The target is an enoyl-CoA hydratase-related protein from Actinomycetes; the sequence shown may be one domain of it. The site chosen on it poses a mixed chemical problem. Ala51, Leu53, Leu125 and Trp129 offer a greasy surface that rewards burial, while Glu105, Asp107, Asp110 and Asp117 bring negative charge close by. Between them runs a loop, Ala109 to His113, with small side chains and exposed backbone. A binder must therefore bury hydrophobic groups and answer acidic ones within a small area.

The binder was a nanobody, which meets its target mainly through three loops, CDR1 to CDR3. Both chains are numbered sequentially as shown, not by an antibody scheme. All structures and binding outcomes below were computed from predicted interfaces; none has been measured.

Target sequence: MQDLSAPELRRIRDTGGRVTLAVHDCRKPVIAAINGAAVGIGATMTLAMDARLLSTRARFGLAFGRLGIVPEAGSTWFLLRIVGMSKALDLVYRADVLDASATAEADLADAVHAPDDLLDSALKLTDAWTKGKSPVATALTRQMMRRNSALEHPRDAHRIDSPAMFYTSTGDDAEGVAAFTEKRDPKFRGRASELPEFYDEWLSR

Starting binder sequence: EVQLVESGGGLVQAGESLRLSCAASGSLAAAREVGWYRQPPGKQREGVAAINRDGNTEYAESVKGRFAISKANAKNTVYLQMNSLRPEDTAVYYCKVSTRFFAYWGQGTQVTVSS

Co-folded model of the target and the binder:
């Protein structure tokens, strides 16, 4: 018989979930570069990230069933959003440790590189996502895409998007438009460390 | 980044066959689409054949029925079987691999078909 009361059990939070929620709340894109074994929290933390790049040496395991436990770290929320319900269930029921190619076939790896190329490839993706883009617009967009995906109706997303769109239109938008018209690299002044009050309200919910 | 190396090109007579290979340094299992393009002398590069992750293929009209694209993920290699070659097929052939984030091109291999 368990010693925990029902209220005590409902208050328990695994440490891995604090990591994945922190990644979910991050103000910048987060890329996983996996050059070895990713199991347990090493696997589930990457499910909260924006991309998973693997080397050919990588292994990826959602082995919860083999350990007699359930998926942790909010992974049941993140995993199905990446691969869909049917594939997510198959992965967690089998509880296998996949090599890099099998991970890619399961839609969990966005690319698989030779080990010596992995870090440079991740940095190249970082540049593709952030170079010449507004840090403020990127930070707001990341949270809008992630949080709005759980909303029931697009009108609710519209209510969130419109203040953010207006806020950015009075900031870095003028530089962005000017740089595009003049066919040059933009010099954005906004910083992801200095976001509007409505952003904090998004995170507190 | 994915390095792509084409091979199998050469000089052949009209009506003969060649098989082109493209070896990738990473894994093709992450590729969304793999294709072959060609650049005939003095012309722009044009698509020849493509294969997606589901195995669905597409071909340029000029090569349908003569060319076949395939991939072997276990070998990180994509192939183009070229049958019934014609002088008009003379070109530098390029392998292209598209992942979610990037497209990669090989350096090309020359195919020359003499009459």
């Amino acid at each position: 018989m368990q010693d925990l009361s029902a209220p005590e059990l409902r208050r328990i939070r695994d440490t891995g979930g604090r990591v994945t929620l922190a990644v979910h709340d991050c103000r910048k894109p987060v890329i996983a570069a996996i050059n070895g074994a990713a199991v347990g929290i090493g696997a589930t933390m990457t499910l909260a990230m924006d991309a998973r790049l693997l080397s050919t040496r990588a292994r990826f395991g959602l082995a919860f069933g083999r350990l007699g436990i359930v998926p942790e770290a909010g992974s049941t929320w993140f995993l199905l959003r990446i691969v869909g319900m049917s594939k997510a269930l198959d992965l967690v029921y089998r509880a296998d440790v996949l090599d890099a190619s099998a991970t890619a076939e399961a839609d969990l790896a966005d690319a698989v590189h030779a080990p010596d190329d992995l870090l440079d490839s991740a940095l190249k993706l970082t540049d593709a996502w952030t170079k010449g883009k507004s840090p403020v617009a990127t930070a707001l967009t990341r949270q809008m895409m992630r949080r709005n995906s759980a909303l029931e109706h697009p009108r609710d997303a519209h209510r969130i998007d419109s203040p953010a769109m207006f806020y950015t239109s009075t900031g870095d938008d003028a530089e962005g438009v000017a740089a595009f018209t003049e066919k040059r690299d933009p010099k954005f002044r906004g910083r992801a460390s200095e976001l509007p009050e409505f952003y904090d309200e998004w995170l507190s919910r | 980044e994915v390095q792509l190396v084409e091979s199998g090109g050469g000089l052949v007579q009209a009506g003969e066959s060649l098989r082109l290979s493209c070896a990738a340094s990473g894994s093709l299992a992450a590729a969304r689409e793999v294709g072959w393009y060609r650049q005939p002398p003095g012309k722009q590069r044009e698509g020849v054949a493509a294969i997606n992750r589901d195995g669905n293929t597409e071909y340029a009209e000029s090569v349908k029925g003569r060319f076949a694209i395939s991939k072997a993920n276990a070998k990180n290699t994509v192939y183009l079987q070229m049958n019934s070659l014609r002088p008009e097929d003379t070109a530098v052939y390029y392998c292209k691999v598209s992942t979610r984030f990037f497209a990669y091109w090989g350096q090309g291999t020359q195919v020359t078909v003499s009459s």

In the starting model, CDR3 supplied Phe101 and Phe102 to the greasy surface and Arg100 to target Asp110. Arg53 in CDR2 paired with target Asp107, and CDR1 lay along the small-residue loop. This was the first current lead.

## Design 1: Ala30Ser/Thr99Ser

For the Ala30Ser/Thr99Ser variant, predicted affinity for the target fell relative to the current lead, which was kept. Ala30, in CDR1, had packed against target Ala111, and Thr99, in CDR3, had only grazed target Asp110. The variant's pose was too uncertain to show what replaced these contacts. Serine's greater polarity may have suited the Ala111 contact less well, but the two mutations were not separated.

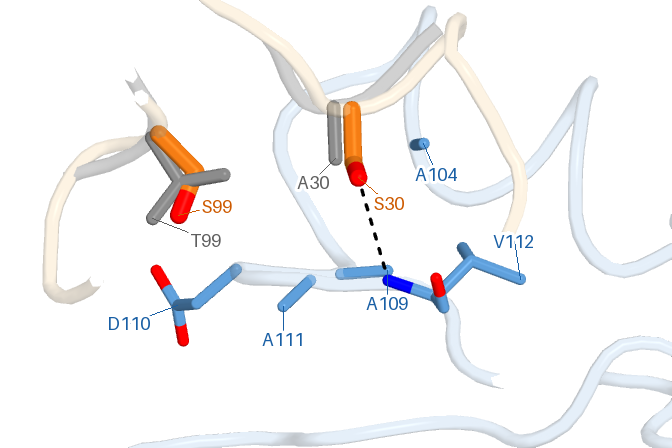
Close-up of Ala30Ser/Thr99Ser, with the old side chains in gray, the new ones in orange and target residues, including Asp110 and Ala111, in blue. In every panel, a dashed line is a polar contact in that particular model; the text follows the consensus of the predictions, so the two can differ.

## Design 2: Arg32Gly/Phe102Trp

For the Arg32Gly/Phe102Trp variant, the interface was predicted to bind far worse, and the current lead stood. Arg32, in CDR1, had made slight contact with target Asp107; Phe102, in CDR3, had packed on target Leu125 and Ala128. No reliable pose emerged for the variant. Tryptophan is larger than phenylalanine and may have been hard to accommodate, although the loss of Arg32 could also have contributed.

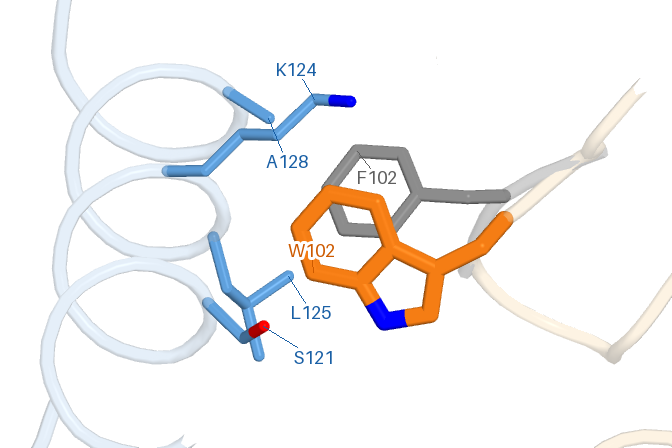
Phe102Trp laid onto the earlier design's pose, near target Ser121, Lys124, Leu125 and Ala128.

## Design 3: Phe101Leu/Ala103Glu

The Phe101Leu/Ala103Glu variant may well bind the target more tightly than the current lead, by prediction, and it became the new lead. Both positions are in CDR3. Phe101 had packed on target Ala51, Leu53, Asp110, Leu125 and Trp129; Leu101 kept only the last three. Position 103 had no steady target contact before or after. Elsewhere, the Thr99 side chain gained a hydrogen bond to the backbone of target Asp110, and Phe102 reached target Leu53 and Ala111. The smaller leucine may have let the loop settle closer, but the two mutations came together.

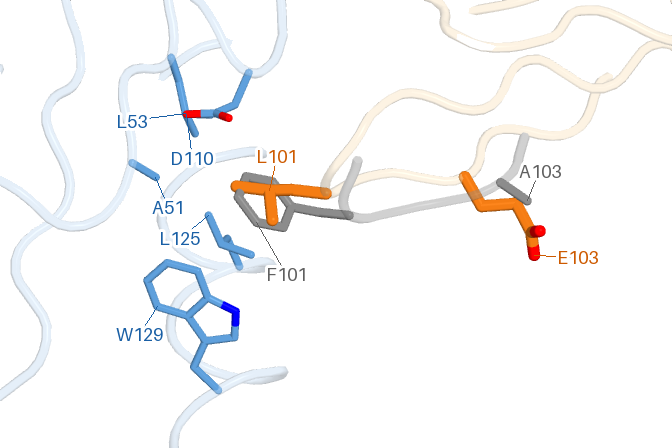
Close-up of Phe101Leu/Ala103Glu, with target Ala51, Leu53, Asp110, Leu125 and Trp129.

## Design 4: Arg100Leu/Tyr104Phe

For the Arg100Leu/Tyr104Phe variant, predicted affinity fell far below that of the current lead, which was retained. In CDR3 of that lead, Arg100 formed a salt bridge with target Asp110, while Tyr104 both packed on and hydrogen-bonded to target His113. The variant's own contacts could not be modelled with confidence. Leucine cannot pair with an acid and phenylalanine lacks tyrosine's hydroxyl, so lost polar contacts are a plausible cause.

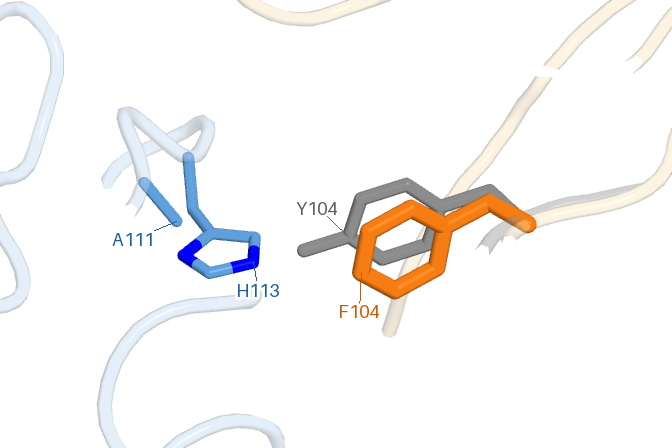
Tyr104Phe laid onto the earlier design's pose, beside target Ala111 and His113.

## Design 5: Thr99Val/Tyr104Leu

For the Thr99Val/Tyr104Leu variant, the interface was predicted to bind far worse, so the current lead was unchanged. Thr99 had hydrogen-bonded through its side chain to the backbone of target Asp110, and Tyr104 had held target His113 by packing and a hydrogen bond. The new arrangement was left unresolved. Neither valine nor leucine has a side chain able to hydrogen-bond, which probably cost the interface both polar links.

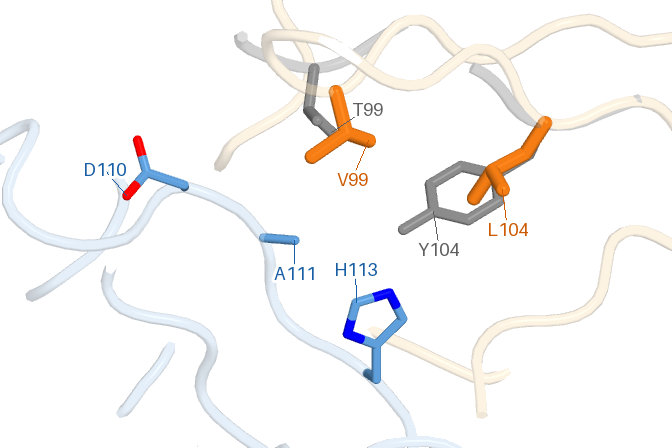
Thr99Val/Tyr104Leu laid onto the earlier design's pose, with target Asp110, Ala111 and His113.

## Design 6: Arg100Glu/Phe102Leu

The Arg100Glu/Phe102Leu variant may well bind the target much less tightly than the current lead, by prediction, and was not carried forward. Arg100 had been paired with target Asp110; Phe102 had packed on target Leu53, Ala111, His113, Ser121 and Leu125. The model offered no dependable replacement contacts. Glutamate would bring a negative charge toward an acidic residue, a likely source of repulsion, though Phe102Leu may share the blame.

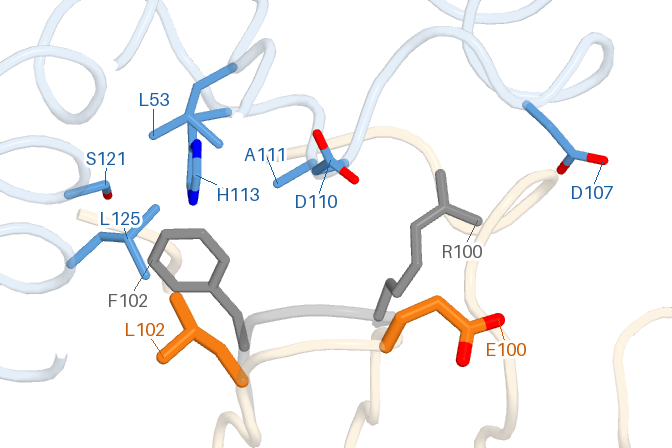
Arg100Glu/Phe102Leu laid onto the earlier design's pose, with target residues including Leu53, Asp110, His113 and Leu125.

## Design 7: Gly26Ser/Ala29Leu/Phe102Leu

For the Gly26Ser/Ala29Leu/Phe102Leu variant, predicted affinity dropped far below that of the current lead, which remained in place. In CDR1, Gly26 had lightly brushed target Thr56 and the stretch from Val112 to Ala114, and Ala29 had packed on target Ser101. In CDR3, Phe102 had spanned target Leu53 to Leu125. With no firm pose and three simultaneous mutations, the cause stayed open; the loss of the aromatic ring at 102 is one candidate.

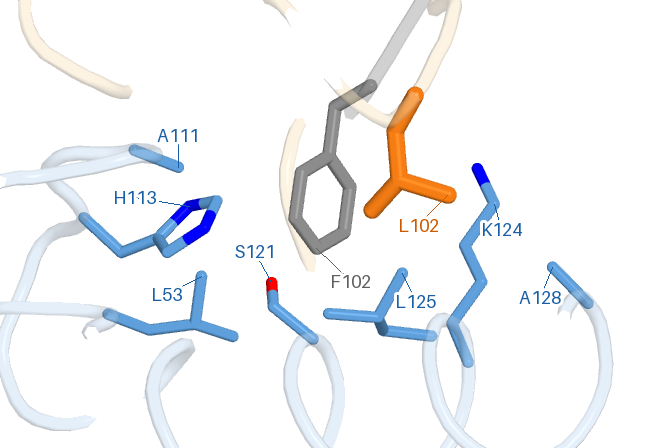
Close-up of Phe102Leu, with target residues including Leu53, Ala111, His113 and Leu125.

## Design 8: Leu101Val/Tyr104Leu

For the Leu101Val/Tyr104Leu variant, the interface was predicted to bind far worse, and the current lead was kept. Leu101 had packed on target Asp110, Leu125 and Trp129, and Tyr104 had engaged target His113. What the variant did instead could not be read from its model. Valine is smaller than leucine and may have filled the greasy surface less well, while Tyr104Leu removed a hydrogen-bonding group.

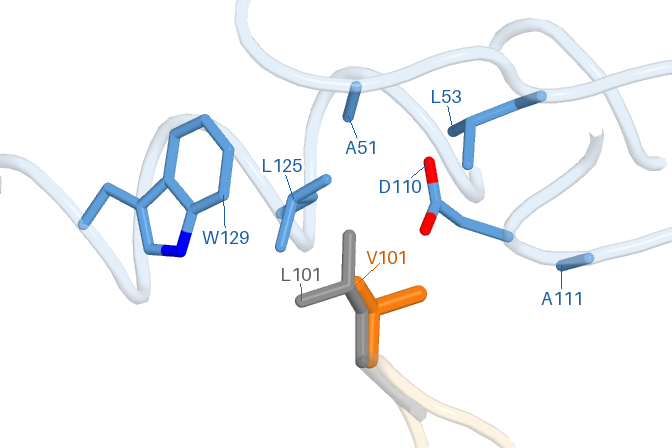
Leu101Val laid onto the earlier design's pose, with target residues including Asp110, Leu125 and Trp129.

## Design 9: Ala29Asn/Ala30Tyr/Leu101Arg

The Ala29Asn/Ala30Tyr/Leu101Arg variant may well bind the target much less tightly than the current lead, by prediction, and was set aside. Ala29 and Ala30 had packed on target Ser101 and Ala111, and Leu101 on target Asp110, Leu125 and Trp129. Their successors had no well-defined placement. Putting a charged arginine against Leu125 and Trp129 may have been costly, but the larger CDR1 side chains could equally have interfered.

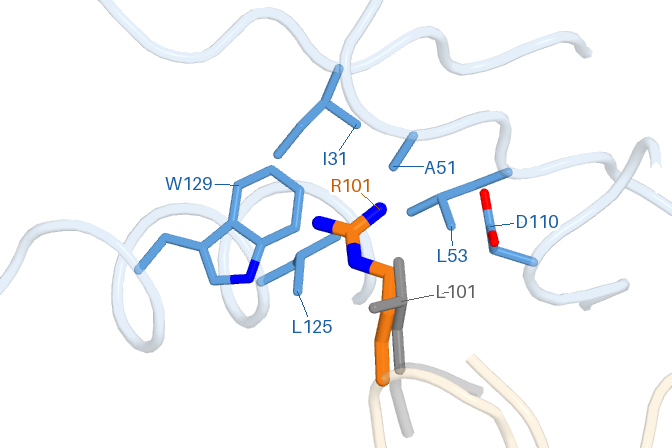
Leu101Arg laid onto the earlier design's pose, with target residues including Leu53, Asp110, Leu125 and Trp129.

## Design 10: Gly26Arg/Ser27Thr/Phe102Ile

For the Gly26Arg/Ser27Thr/Phe102Ile variant, predicted affinity was far lower than for the current lead, which stood. Gly26 had made only light contact. Ser27 had hydrogen-bonded to target Ser101, paired backbone to backbone with target Val112 and packed on it. Phe102 had covered target Leu53, Ala111, His113, Ser121 and Leu125. The variant's contacts remained unknown. Isoleucine lacks an aromatic ring, which may have weakened the CDR3 packing, but no single mutation can be held responsible.

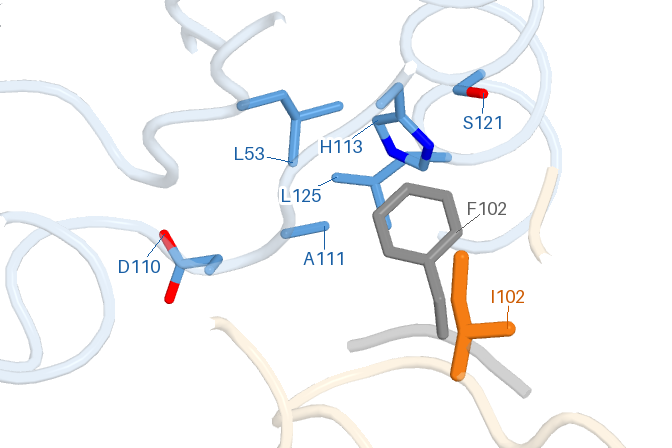
Close-up of Phe102Ile, with target residues including Leu53, Ala111, His113 and Leu125.

## Design 11: Ala29Ser/Phe102Tyr

For the Ala29Ser/Phe102Tyr variant, the interface was predicted to bind worse, and the current lead was retained. Here the pose was clear. Ser29 kept the packing on target Ser101 and added Glu105. Tyr102 gained a hydrogen bond to the backbone of target Ser121 but gave up packing on target Leu125. The more polar tyrosine may have suited this greasy spot less well, the extra hydrogen bond notwithstanding.

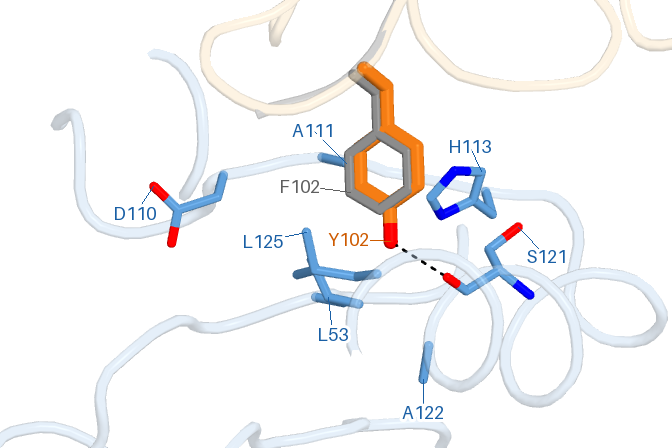
Close-up of Phe102Tyr, with target residues including Leu53, His113, Ser121 and Leu125.

## Design 12: Gly26Phe/Asn52Ser/Ser98Arg

The Gly26Phe/Asn52Ser/Ser98Arg variant may well bind the target much more tightly than the current lead, by prediction, and it replaced that lead. Gly26 had merely brushed the target, whereas Phe26 packed on target His113. Positions 52, in CDR2, and 98, in CDR3, had no steady target contact before or after. Framework Val2 gained packing on target Asp117, while Ser27 lost its hydrogen bond to target Ser101, Ala30 its packing on Ala111 and Phe102 its contact with Ser121. The new aromatic contact may have helped, but the mutations were not tested apart.

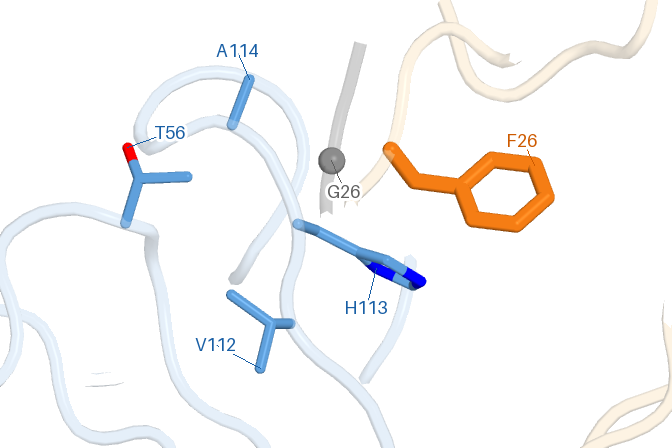
Close-up of Gly26Phe, with target Thr56, Val112, His113 and Ala114.

## Design 13: Phe26Gly/Arg32Leu/Arg53Lys

For the Phe26Gly/Arg32Leu/Arg53Lys variant, predicted affinity fell far below that of the current lead, which was kept. Gly26 returned to glancing contact, losing the packing on target His113. Leu32 lost Arg32's salt bridge with target Asp107. Lys53 kept its own salt bridge there but lost Arg53's hydrogen bond to the backbone of target Glu105. Several contacts appeared elsewhere, including one between Glu1 and target Lys124, without rescuing the prediction. Reduced charge pairing with Asp107 probably contributed.

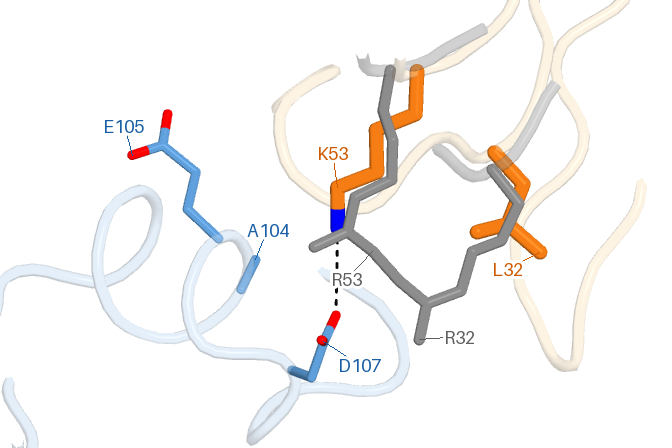
Close-up of Arg32Leu/Arg53Lys, with target Ala104, Glu105 and Asp107.

## Design 14: Val34Met/Thr99Ser

For the Val34Met/Thr99Ser variant, the interface was predicted to bind better, and this design became the current lead. Residue 34, in CDR1, had no steady target contact with either side chain. Ser99 preserved Thr99's hydrogen bond to the backbone of target Asp110, as its retained hydroxyl would allow. Ala30 regained its packing on target Ala111. These small changes do not fully explain the gain.

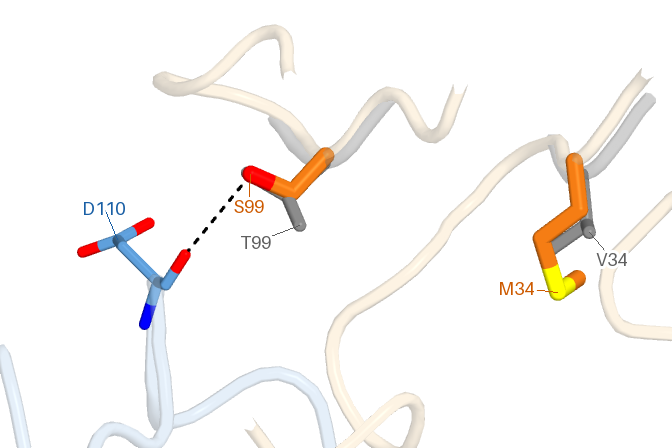
Close-up of Val34Met/Thr99Ser, with target Asp110.

## Design 15: Ala30Ser/Leu101Ser

The Ala30Ser/Leu101Ser variant may well bind the target much less tightly than the current lead, by prediction, and was not adopted. Ala30 had packed on target Ala111, and Leu101 on target Asp110, Leu125 and Trp129. No convincing pose showed how the serines sat. Serine is small and polar, so it probably made a poor substitute for leucine on the greasy surface.

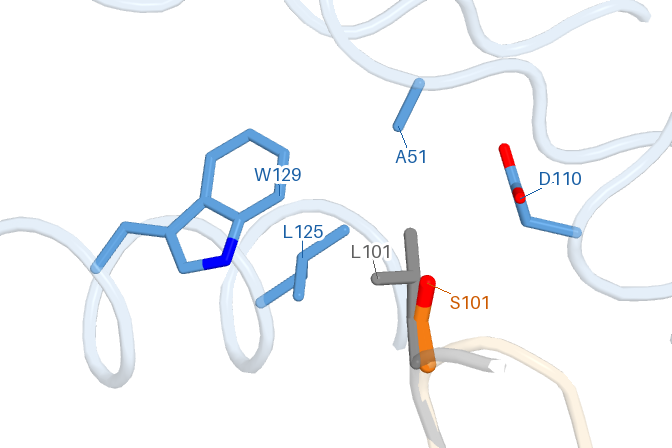
Leu101Ser laid onto the earlier design's pose, with target Ala51, Asp110, Leu125 and Trp129.

## Overall best design

The best design overall was the Val34Met/Thr99Ser variant, which also carried the mutations accepted before it: Phe101Leu/Ala103Glu and Gly26Phe/Asn52Ser/Ser98Arg. It was predicted to bind far better than the starting nanobody.

Final binder sequence: EVQLVESGGGLVQAGESLRLSCAASFSLAAAREMGWYRQPPGKQREGVAAISRDGNTEYAESVKGRFAISKANAKNTVYLQMNSLRPEDTAVYYCKVRSRLFEYWGQGTQVTVSS

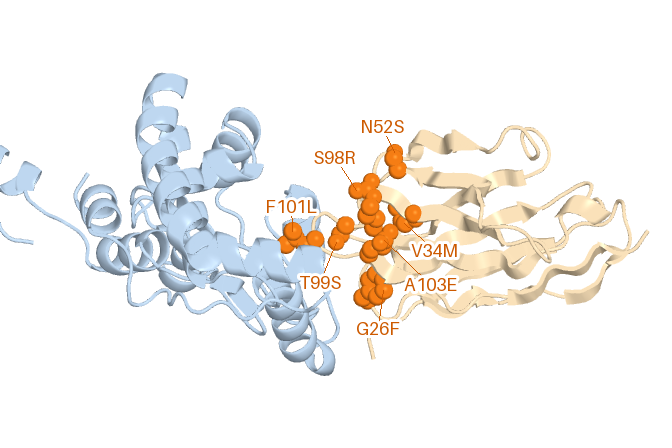
The whole final complex, with the target in pale blue, the binder in pale orange and the side chains that differ from the start as orange spheres.

## What this target wants from a binder

The predictions favor a CDR3 that combines greasy and polar contacts. Position 101 calls for a mid-sized hydrophobic side chain: leucine came out ahead of phenylalanine, though alongside Ala103Glu, and valine, arginine and serine all appeared in weaker designs. Position 102 favors phenylalanine; tryptophan, leucine, isoleucine and tyrosine each accompanied a loss. Tyr104 appears valuable for both its ring and its hydrogen bond to target His113. At position 99, a small hydroxyl side chain suits the backbone of target Asp110.

Positive charge should face the acids: Arg100 toward target Asp110, and Arg32 and Arg53 toward target Asp107. Removing or reversing that charge is best avoided, and even lysine at 53 featured in a much weaker design.

In CDR1, phenylalanine at 26 is favored for packing on target His113, while alanine at 29 and 30 remains the safest choice. Every design changed at least two positions, so these are preferences inferred from combinations, not proven effects of single residues.